The surface this binder covers is a stretch of short helices and a connecting loop, where exposed leucines lie among acidic side chains. It belongs to a putative acyl carrier protein homolog from Mycoplasmatota, and the binder is an antibody Fv.

Target: MNVRDVILKELRKFSNKEISDDSNIKDLNIDSLDLLQLVVTLEKNMQISISDEELLSIKTVKDIINIINKKKN

Starting design: VH: EVKLEESGGGLVQPGGSMKLSCVASGFEVGDEYMNWVRQSPEKGLEWVAEIKPKKRGSGTHYAESVKGRFTISRDDSKSSVYLQMNNLRPEDTGIYYCTRFGFWAFDYWGQGTLVTVSA VL: DIVLTQSPASLAVSLGQRATISCRASESVKLHTLNFLNWFQQKPGQPPKLLIYSASYLESGVPARFSGSGSGTDFSLNIHPMEEDDIAMYFCQQIKSLPITFGGGTKLEIK

In silico complex, binder last:
């Protein structure tokens, strides 16, 4: 399962709305607590660390994908 | 584009009641944490009440000083948040702000409505 | 409740100099890696305006002369260079736990 598919799978646990890479996290009805829970889950599942700067910079699904891809290199 | 407009403030006697309204535009009130914060010279800025998004069950929380007297509510169809204030006391005097808890902070505030509780 | 203590209560700073305002929390406002401490500016007759969120991140449209620092319990707001437009009250706020609480405020003036 690639990085994008894992991220989308985790996002669907928090939102019933249609999700695309360009989707704004706020428009998916995901609040800051949900985002923190998602990040903790991704950090554990992928054995990575997401910085405060990266976390606070997230606005879209694509932002999450890009951050994770940088960490897996 | 996000805008919050409070109304309903004024002069009221101790023991009286008043209902504040907050009309929101530019976002769905049922998708956000909506709050009332008041300000007075004596106590400064004081959080009063919160109503959670529909996704979180629309639960409410209150400052200890207003619990049992104040009720926050929301009408999604009217894009509005309300604060019903009962058994008002002089120490409830202040400017009441409607504010949205955005993703990381209270990012939008109304202009406030003055509530004066005085004999 | 998390008590926020601001210092000083009043501060006068010459134009172009540095203003530093402190906020101390009675217990940590850190959750995960984020510090849930915000800074607001308030001018007379206006609502509070968000300046800084998460201790050190500037809200959109806020001039770069504002900066925040600190972690856990000790935080600072810095304004450099001081400008006339910066005359205002400044408040810190914690949002880690209910009840949400504010500092007592700092009045910033031109010396």
């Amino acid at each position: 399962m690639n990085v994008r598919d894992v991220i989308l799978k985790e996002l669907r646990k928090f939102s019933n709305k249609e999700i695309s890479d360009d989707s704004n996290i706020k428009d998916l009805n995901i609040d800051s607590l949900d985002l923190l829970q998602l990040v903790v889950t991704l950090e554990k599942n992928m054995q990575i660390s997401i910085s405060d700067e990266e976390l606070l910079s997230i606005k879209t699904v694509k932002d999450i994908i890009n951050i994770i891809n940088k960490k897996k290199n | 584009e996000v805008k919050l407009e409070e109304s309903g403030g004024g002069l009221v006697q101790p023991g009286g009641s008043m209902k504040l309204s907050c009309v929101a535009s530019g976002f769905e009130v049922g998708d956000e944490y909506m709050n009332w914060v008041r300000q007075s010279p004596e106590k400064g800025l004081e959080w009063v009440a919160e109503i959670k998004p529909k996704k979180r069950g629309s639960g409410t929380h209150y400052a200890e000083s207003v619990k049992g007297r104040f009720t926050i509510s929301r009408d999604d169809s009217k894009s509005s948040v309300y604060l019903q204030m009962n058994n008002l006391r002089p120490e409830d005097t202040g400017i009441y702000y409607c504010t949205r808890f955005g993703f990381w902070a209270f990012d939008y505030w109304g202009q406030g409505t003055l509530v004066t509780v005085s004999a | 409740d998390i008590v926020l203590t601001q210092s000083p209560a009043s501060l006068a700073v010459s134009l172009g100099q540095r203003a530093t305002i402190s906020c101390r929390a009675s217990e940590s406002v850190k959750l995960h890696t984020l510090n849930f401490l915000n800074w607001f500016q308030q001018k007379p007759g206006q609502p509070p305006k968000l300046l800084i969120y998460s201790a050190s991140y500037l809200e959109s449209g806020v001039p770069a002369r504002f900066s925040g620092s600190g972690s856990g319990t000790d935080f600072s707001l810095n304004i450099h260079p001081m400008e006339e437009d910066d005359i205002a009250m400044y408040f810190c706020q914690q949002i880690k736990s209910l009840p949400i609480t504010f500092g007592g405020g700092t009045k910033l003036e031109i010396k």

All structures and outcomes here are computed, and none has been checked by experiment. Binder residues carry VH or VL and are numbered sequentially along each chain; the others are the target's. Each round edits the parent sequence, the best design so far.

## Round 1: Two asparagines

What do VH R56N and VL Y57N do? VH R56, in CDR-H2, forms salt bridges with target D31 and D34, while VL Y57, in CDR-L2, rests on D52, E53 and L56.

Predicted binding is reduced, and the parent sequence stays. The variant cannot be placed reliably, so lost charge pairing and lost ring packing both remain possible causes.

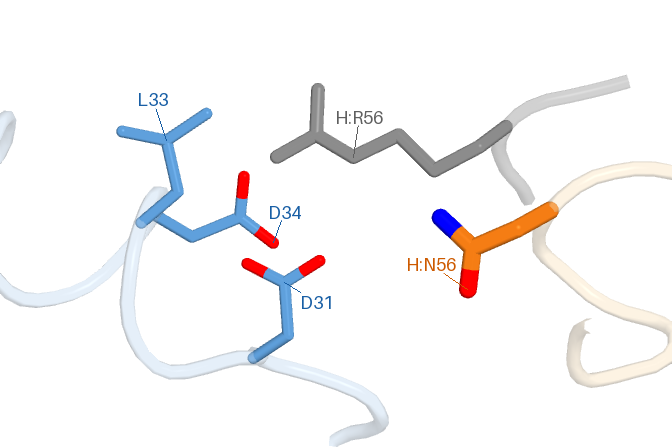
VH R56N near target D31, L33 and D34, with the old side chain gray, the new one orange and target residues blue. Dashes in these pictures mark polar contacts in a single prediction; the text follows the consensus of the predictions, so the two can differ.

## Round 2: Nonpolar replacements

How about VH Y33F, VH R56L and VL Y57F? These revisit both positions and add CDR-H1, where VH Y33 lies against target D31 and hydrogen-bonds to it.

The predicted effect is strongly negative. No dependable pose emerges, plausibly because target D31 and D34 lose polar partners.

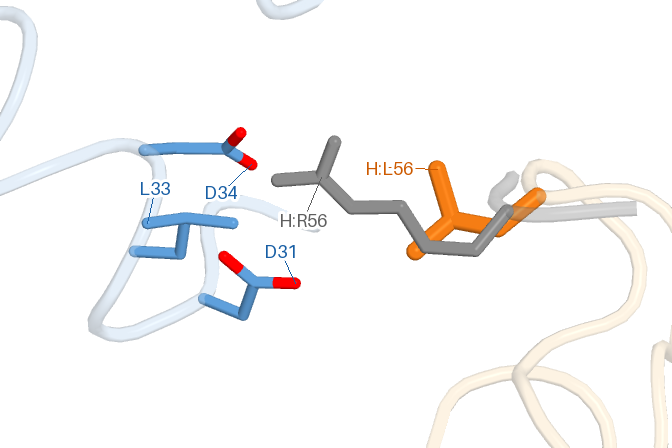
VH R56L near target D31, L33 and D34, with the variant laid onto the earlier design's pose.

## Round 3: Methionine, lysine and phenylalanine

What follows from VH P53M, VH R56K and VL Y57F? VH P53 has no steady contact, VH R56 pairs with the aspartates, and VL Y57 adds a hydrogen bond with the target E53 backbone to its packing.

Predicted affinity increases, and all three edits enter the parent sequence. VH M53 reaches target N29. VH K56 keeps the D34 salt bridge, lies against D31 and hydrogen-bonds to the N29 backbone. VL F57 retains the ring packing, though VL S54 slips off L56. A closer fit to the target loop may explain the gain, but no edit is isolated.

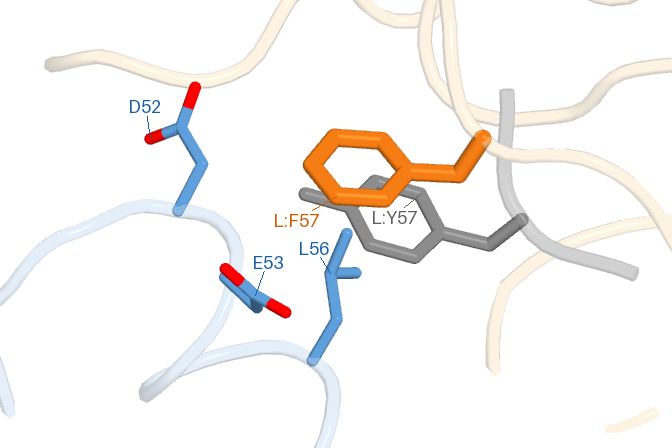
VL Y57F beside target D52, E53 and L56.

## Round 4: Two reversions and a lysine

Where do VH M53P, VL L31K and VL F57Y lead? VH M53 touches target N29, VL L31 in CDR-L1 meets L36, and VL F57 covers D52, E53 and L56.

The variant comes out behind in the prediction. The proline makes no steady contact, the lysine only grazes L33, and VH W104 loses L35. The tyrosine packs as before and VL S54 regains L56, so the other two edits are likelier causes.

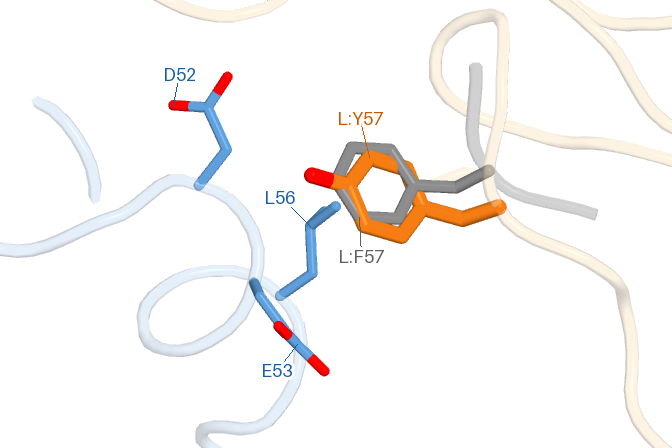
VL F57Y beside target D52, E53 and L56.

## Round 5: CDR-H1 and CDR-L1

What happens with VH D31Q, VL H32V and VL L34K? VH D31 only brushes target K26. VL H32 sits on L36 and V40 and hydrogen-bonds to E43, while VL L34 contacts D52, L55 and L56.

Predicted affinity decreases sharply, with no trustworthy pose. Putting a charge beside the target's leucines may be costly, as may removing the histidine.

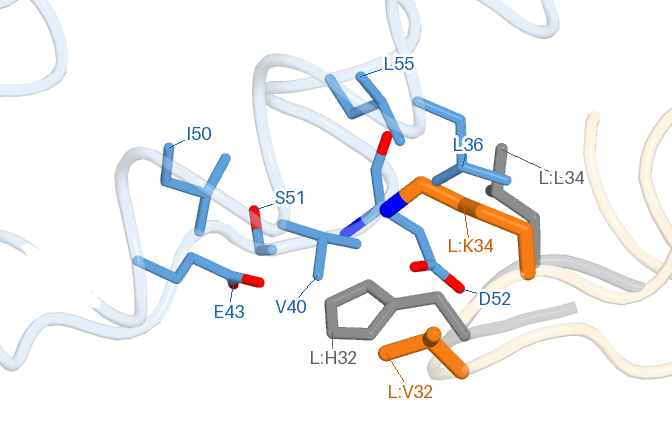
VL L34K and VL H32V near target L36, V40, E43, I50, S51, D52 and L55, with the variant laid onto the earlier design's pose.

## Round 6: An amide in CDR-H2

What does VH K56N do alone? The lysine engages target D31, D34 and the N29 backbone.

The edit is predicted to be damaging. Its contacts are uncertain, but asparagine is short and neutral, which suggests that this acidic spot calls for reach and positive charge.

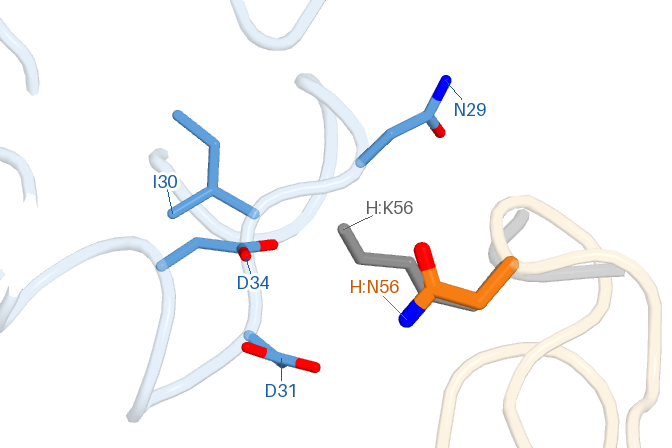
VH K56N near target N29, I30, D31 and D34, with the variant laid onto the earlier design's pose.

## Round 7: Arginine and methionine

How do VH K56R and VL F57M fare? They replace the lysine paired with target D34 and the ring over D52, E53 and L56.

The predicted effect is negative. Arginine bridges to D31 and D34, and VH K55 picks up D34 and the N29 backbone, but methionine touches only L56. Some packing on K26 and L36 also goes, and VH R100 approaches the similarly charged K26. These costs may outweigh the added charge pairing.

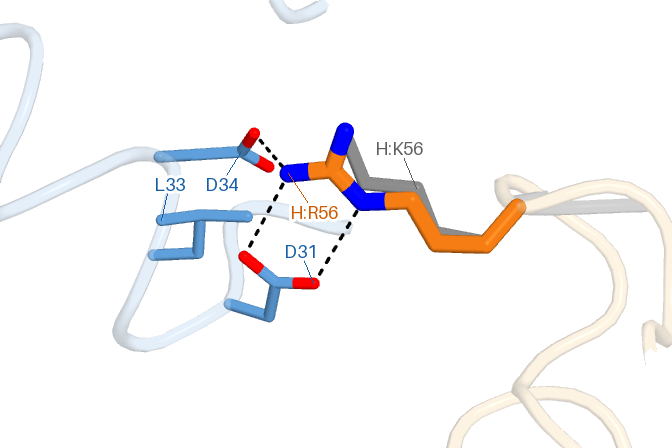
VH K56R near target D31, L33 and D34, with the old binder laid onto the new pose.

## Round 8: A glutamate and two branched chains

What comes of VH W104E, VL L31I and VL F57L? VH W104, in CDR-H3, lies across target S32, L35, L55 and L56. VL L31 meets L36, and VL F57 spans D52, E53 and L56.

Predicted binding is greatly reduced, and the binder finds no convincing position. An acid facing the leucine patch is the likeliest cause, though the other edits may contribute.

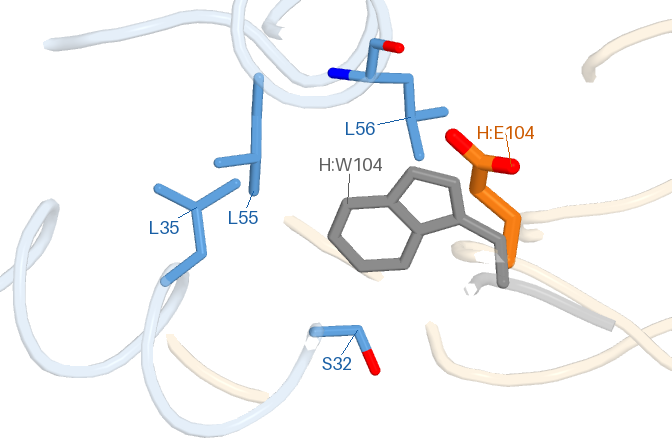
VH W104E near target S32, L35, L55 and L56.

## Round 9: Two prolines and a leucine

What about VH F101L, VH F103P and VL S54P? VH F101 and VL S54 just skim target S32 and L56, respectively. VH F103 presses against K26, D31, S32 and L35, and its backbone hydrogen-bonds to S32.

This set comes out far behind in the prediction, without a reliable pose. Proline has neither an aromatic ring nor a backbone NH, so it could disrupt how CDR-H3 sits.

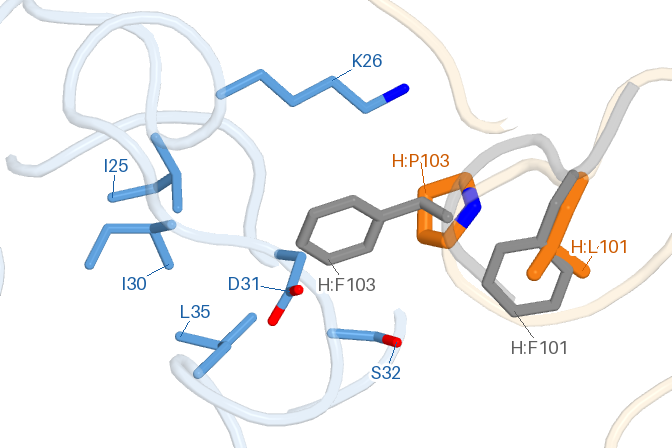
VH F103P and VH F101L near target I25, K26, I30, D31, S32 and L35.

## Round 10: One basic residue for another

Does VH K55R matter? The lysine touches target N29 and forms a salt bridge with D27, but also sits near the positive K17.

Predicted binding is essentially unchanged, and the parent sequence keeps lysine. Arginine still touches D27 and neighbours K17, but gives up the salt bridge and N29, hinting that those contacts add little.

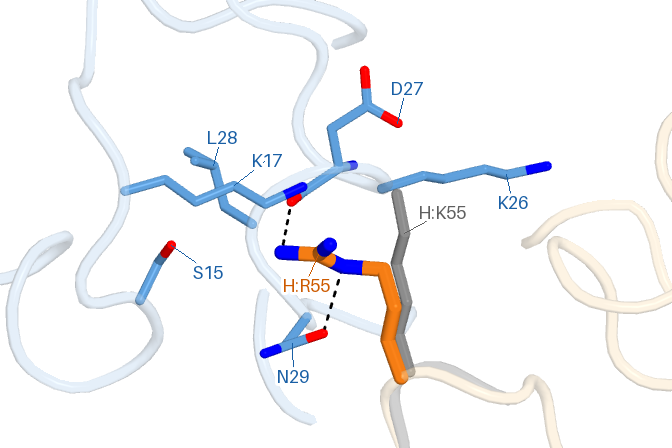
VH K55R near target S15, K17, K26, D27, L28 and N29.

## Round 11: Larger side chains in CDR-L1

What do VL T33I and VL L34W bring? The threonine hydrogen-bonds to target D52, and the leucine lies on D52, L55 and L56.

Predicted affinity decreases. Isoleucine meets S51, D52 and L55, and tryptophan keeps the leucine's partners, but VL H32 loses L36. The extra bulk apparently fails to repay that loss and the missing hydrogen bond.

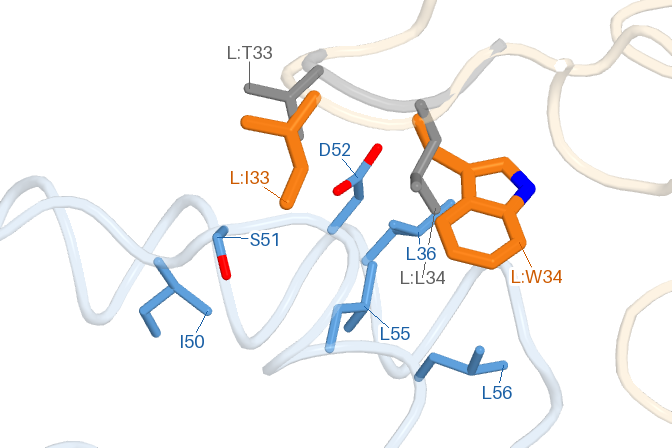
VL L34W and VL T33I near target L36, I50, S51, D52, L55 and L56.

## Round 12: A hydroxyl and a ring

How does the design respond to VH F103Y and VL L31F? VH F103 contacts target K26, D31, S32 and L35, and VL L31 contacts L36.

The pair is predicted to be tolerated, but is not carried forward. Tyrosine adds packing on I30 and hydrogen bonds to the I30 and D31 backbone. Target L36 meets VL F31, VL L34 and VH W104 but loses VL H32. The contacts don't explain why no gain follows.

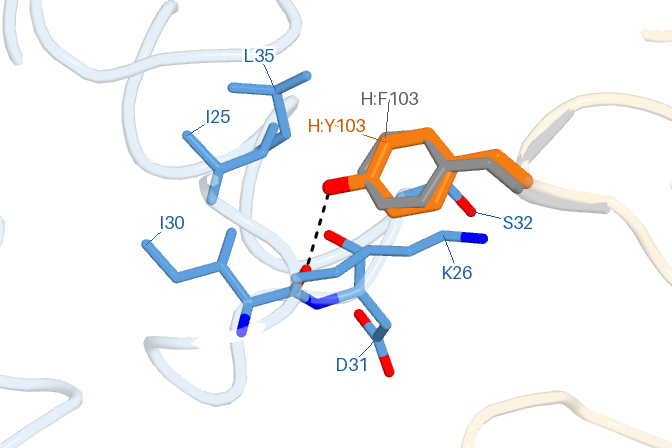
VH F103Y near target I25, K26, I30, D31, S32 and L35.

## Round 13: A shorter acid

What is the effect of VH E32D? This CDR-H1 glutamate forms a salt bridge with target K26.

Predicted binding is improved, and the edit joins the parent sequence. Aspartate makes the same bridge, so the contacts offer no explanation. Perhaps a shorter side chain is easier to hold in place.

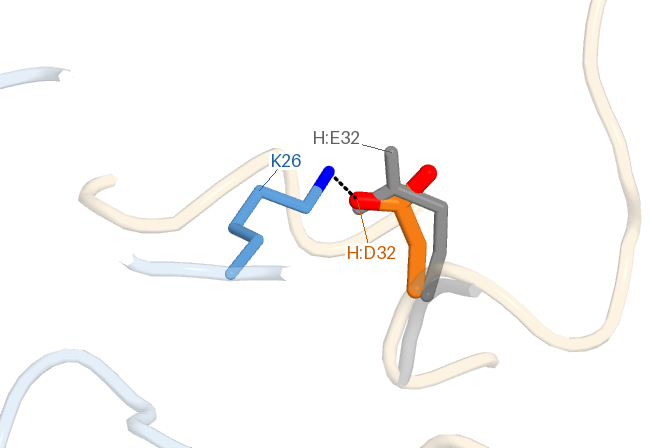
VH E32D beside target K26.

## Round 14: Around CDR-L2

Where do VL Y53P and VL F57W take the design? The framework tyrosine leans on target L56, and the phenylalanine on D52, E53 and L56.

Together they are predicted to be damaging. Proline makes no lasting contact, and tryptophan keeps only E53 and L56. Thinner coverage of this helix probably contributes.

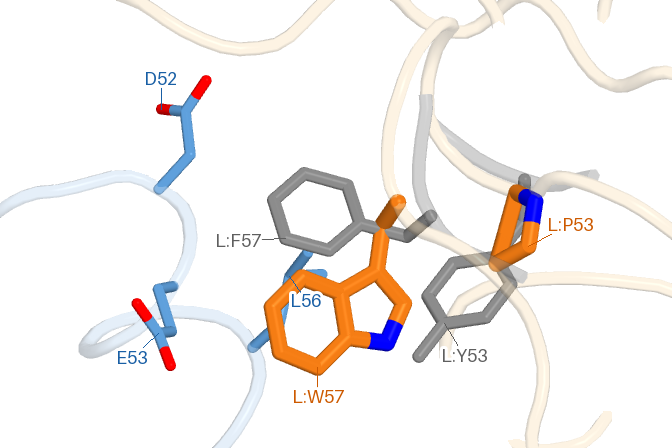
VL F57W and VL Y53P near target D52, E53 and L56.

## Round 15: Two neutral replacements

What happens with VH E28T and VH K55G? VH E28 has no regular target partner, while VH K55 contacts D27 and N29 close to K17.

The predicted effect is positive, and both edits enter the parent sequence. Threonine makes no steady contact, glycine only brushes N29, and VH M53 now reaches I30. Less repulsion from K17, a more adaptable loop or one less acid near an acidic target could each contribute.

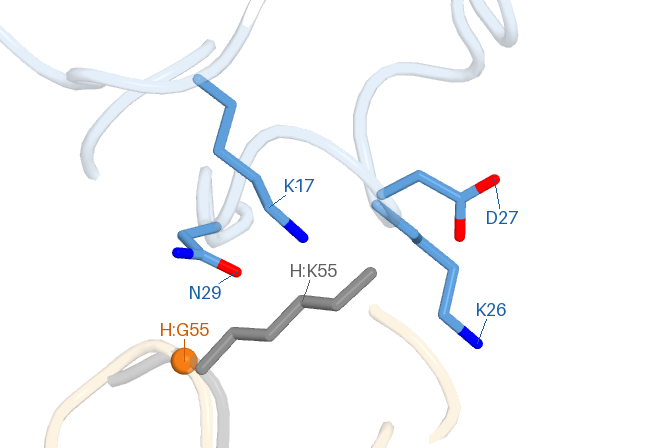
VH K55G near target K17, K26, D27 and N29.

## Round 16: Leucine in CDR-H3

How does VH F103L fare? The phenylalanine now rests on target D31, S32 and L35, with its backbone bonded to S32.

Predicted binding is reduced. Leucine keeps the backbone bond and touches K26, D31 and S32, but misses L35, and VL F36 loses L36. The ring seems better able to reach the hydrophobic patch.

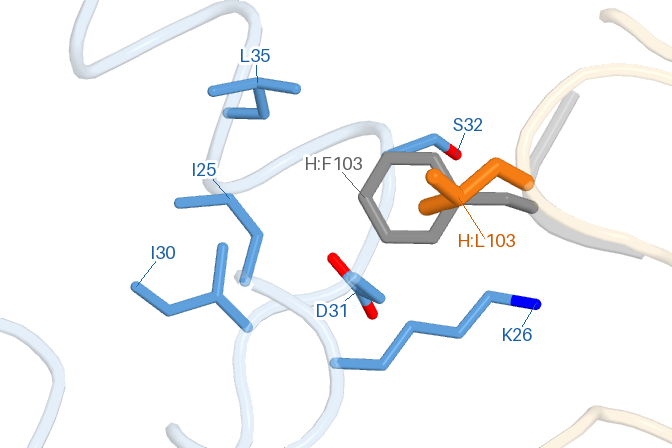
VH F103L near target I25, K26, I30, D31, S32 and L35.

## Round 17: Edits in three loops

What do VH G55K, VH W104F and VL H32L do together? The glycine grazes target N29, the tryptophan spans S32, L35, L55 and L56, and the histidine covers L36 and V40.

Predicted affinity decreases steeply, so the parent sequence stands. The pose is unresolved. A smaller ring may fail to span the leucines, but the three effects cannot be separated.

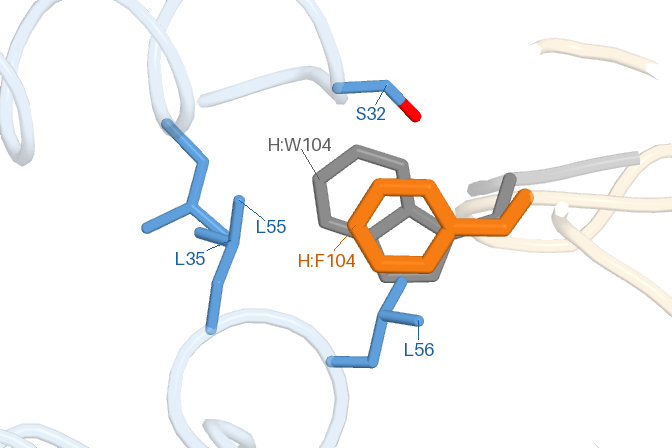
VH W104F near target S32, L35, L55 and L56.

## What this target wants

The best design comes from round 15 and carries VH E28T, E32D, P53M, K55G and R56K, plus VL Y57F. It comes out far ahead of the start in the prediction, with moderate confidence in its modelled interface.

Final design: VH: EVKLEESGGGLVQPGGSMKLSCVASGFTVGDDYMNWVRQSPEKGLEWVAEIKMKGKGSGTHYAESVKGRFTISRDDSKSSVYLQMNNLRPEDTGIYYCTRFGFWAFDYWGQGTLVTVSA VL: DIVLTQSPASLAVSLGQRATISCRASESVKLHTLNFLNWFQQKPGQPPKLLIYSASFLESGVPARFSGSGSGTDFSLNIHPMEEDDIAMYFCQQIKSLPITFGGGTKLEIK

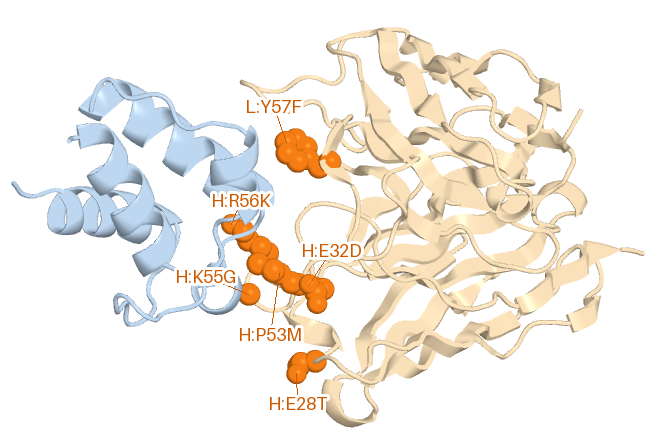
The whole final complex, with the target pale blue, the binder pale orange and side chains that differ from the start as orange spheres.

The predictions favor large aromatics at VH 103 and VH 104, which together cover target S32, L35, L55 and L56. Around them, VL L31, VL H32 and VL F36 meet L36, while VL L34, VL Y53 and VL F57 gather on L56. Most of these preferences are inferred from contacts and combined edits.

At the polar rim, they favor lysine at VH 56 for target D34, aspartate at VH 32 for K26, and hydroxyls at VH 33 and VL 33 for D31 and D52. Methionine at VH 53 and glycine at VH 55 appear to suit the target loop, though neither was tested alone.

They argue against neutral residues at VH 56, charges facing the leucines, prolines at packing positions and smaller side chains in place of the CDR-H3 aromatics.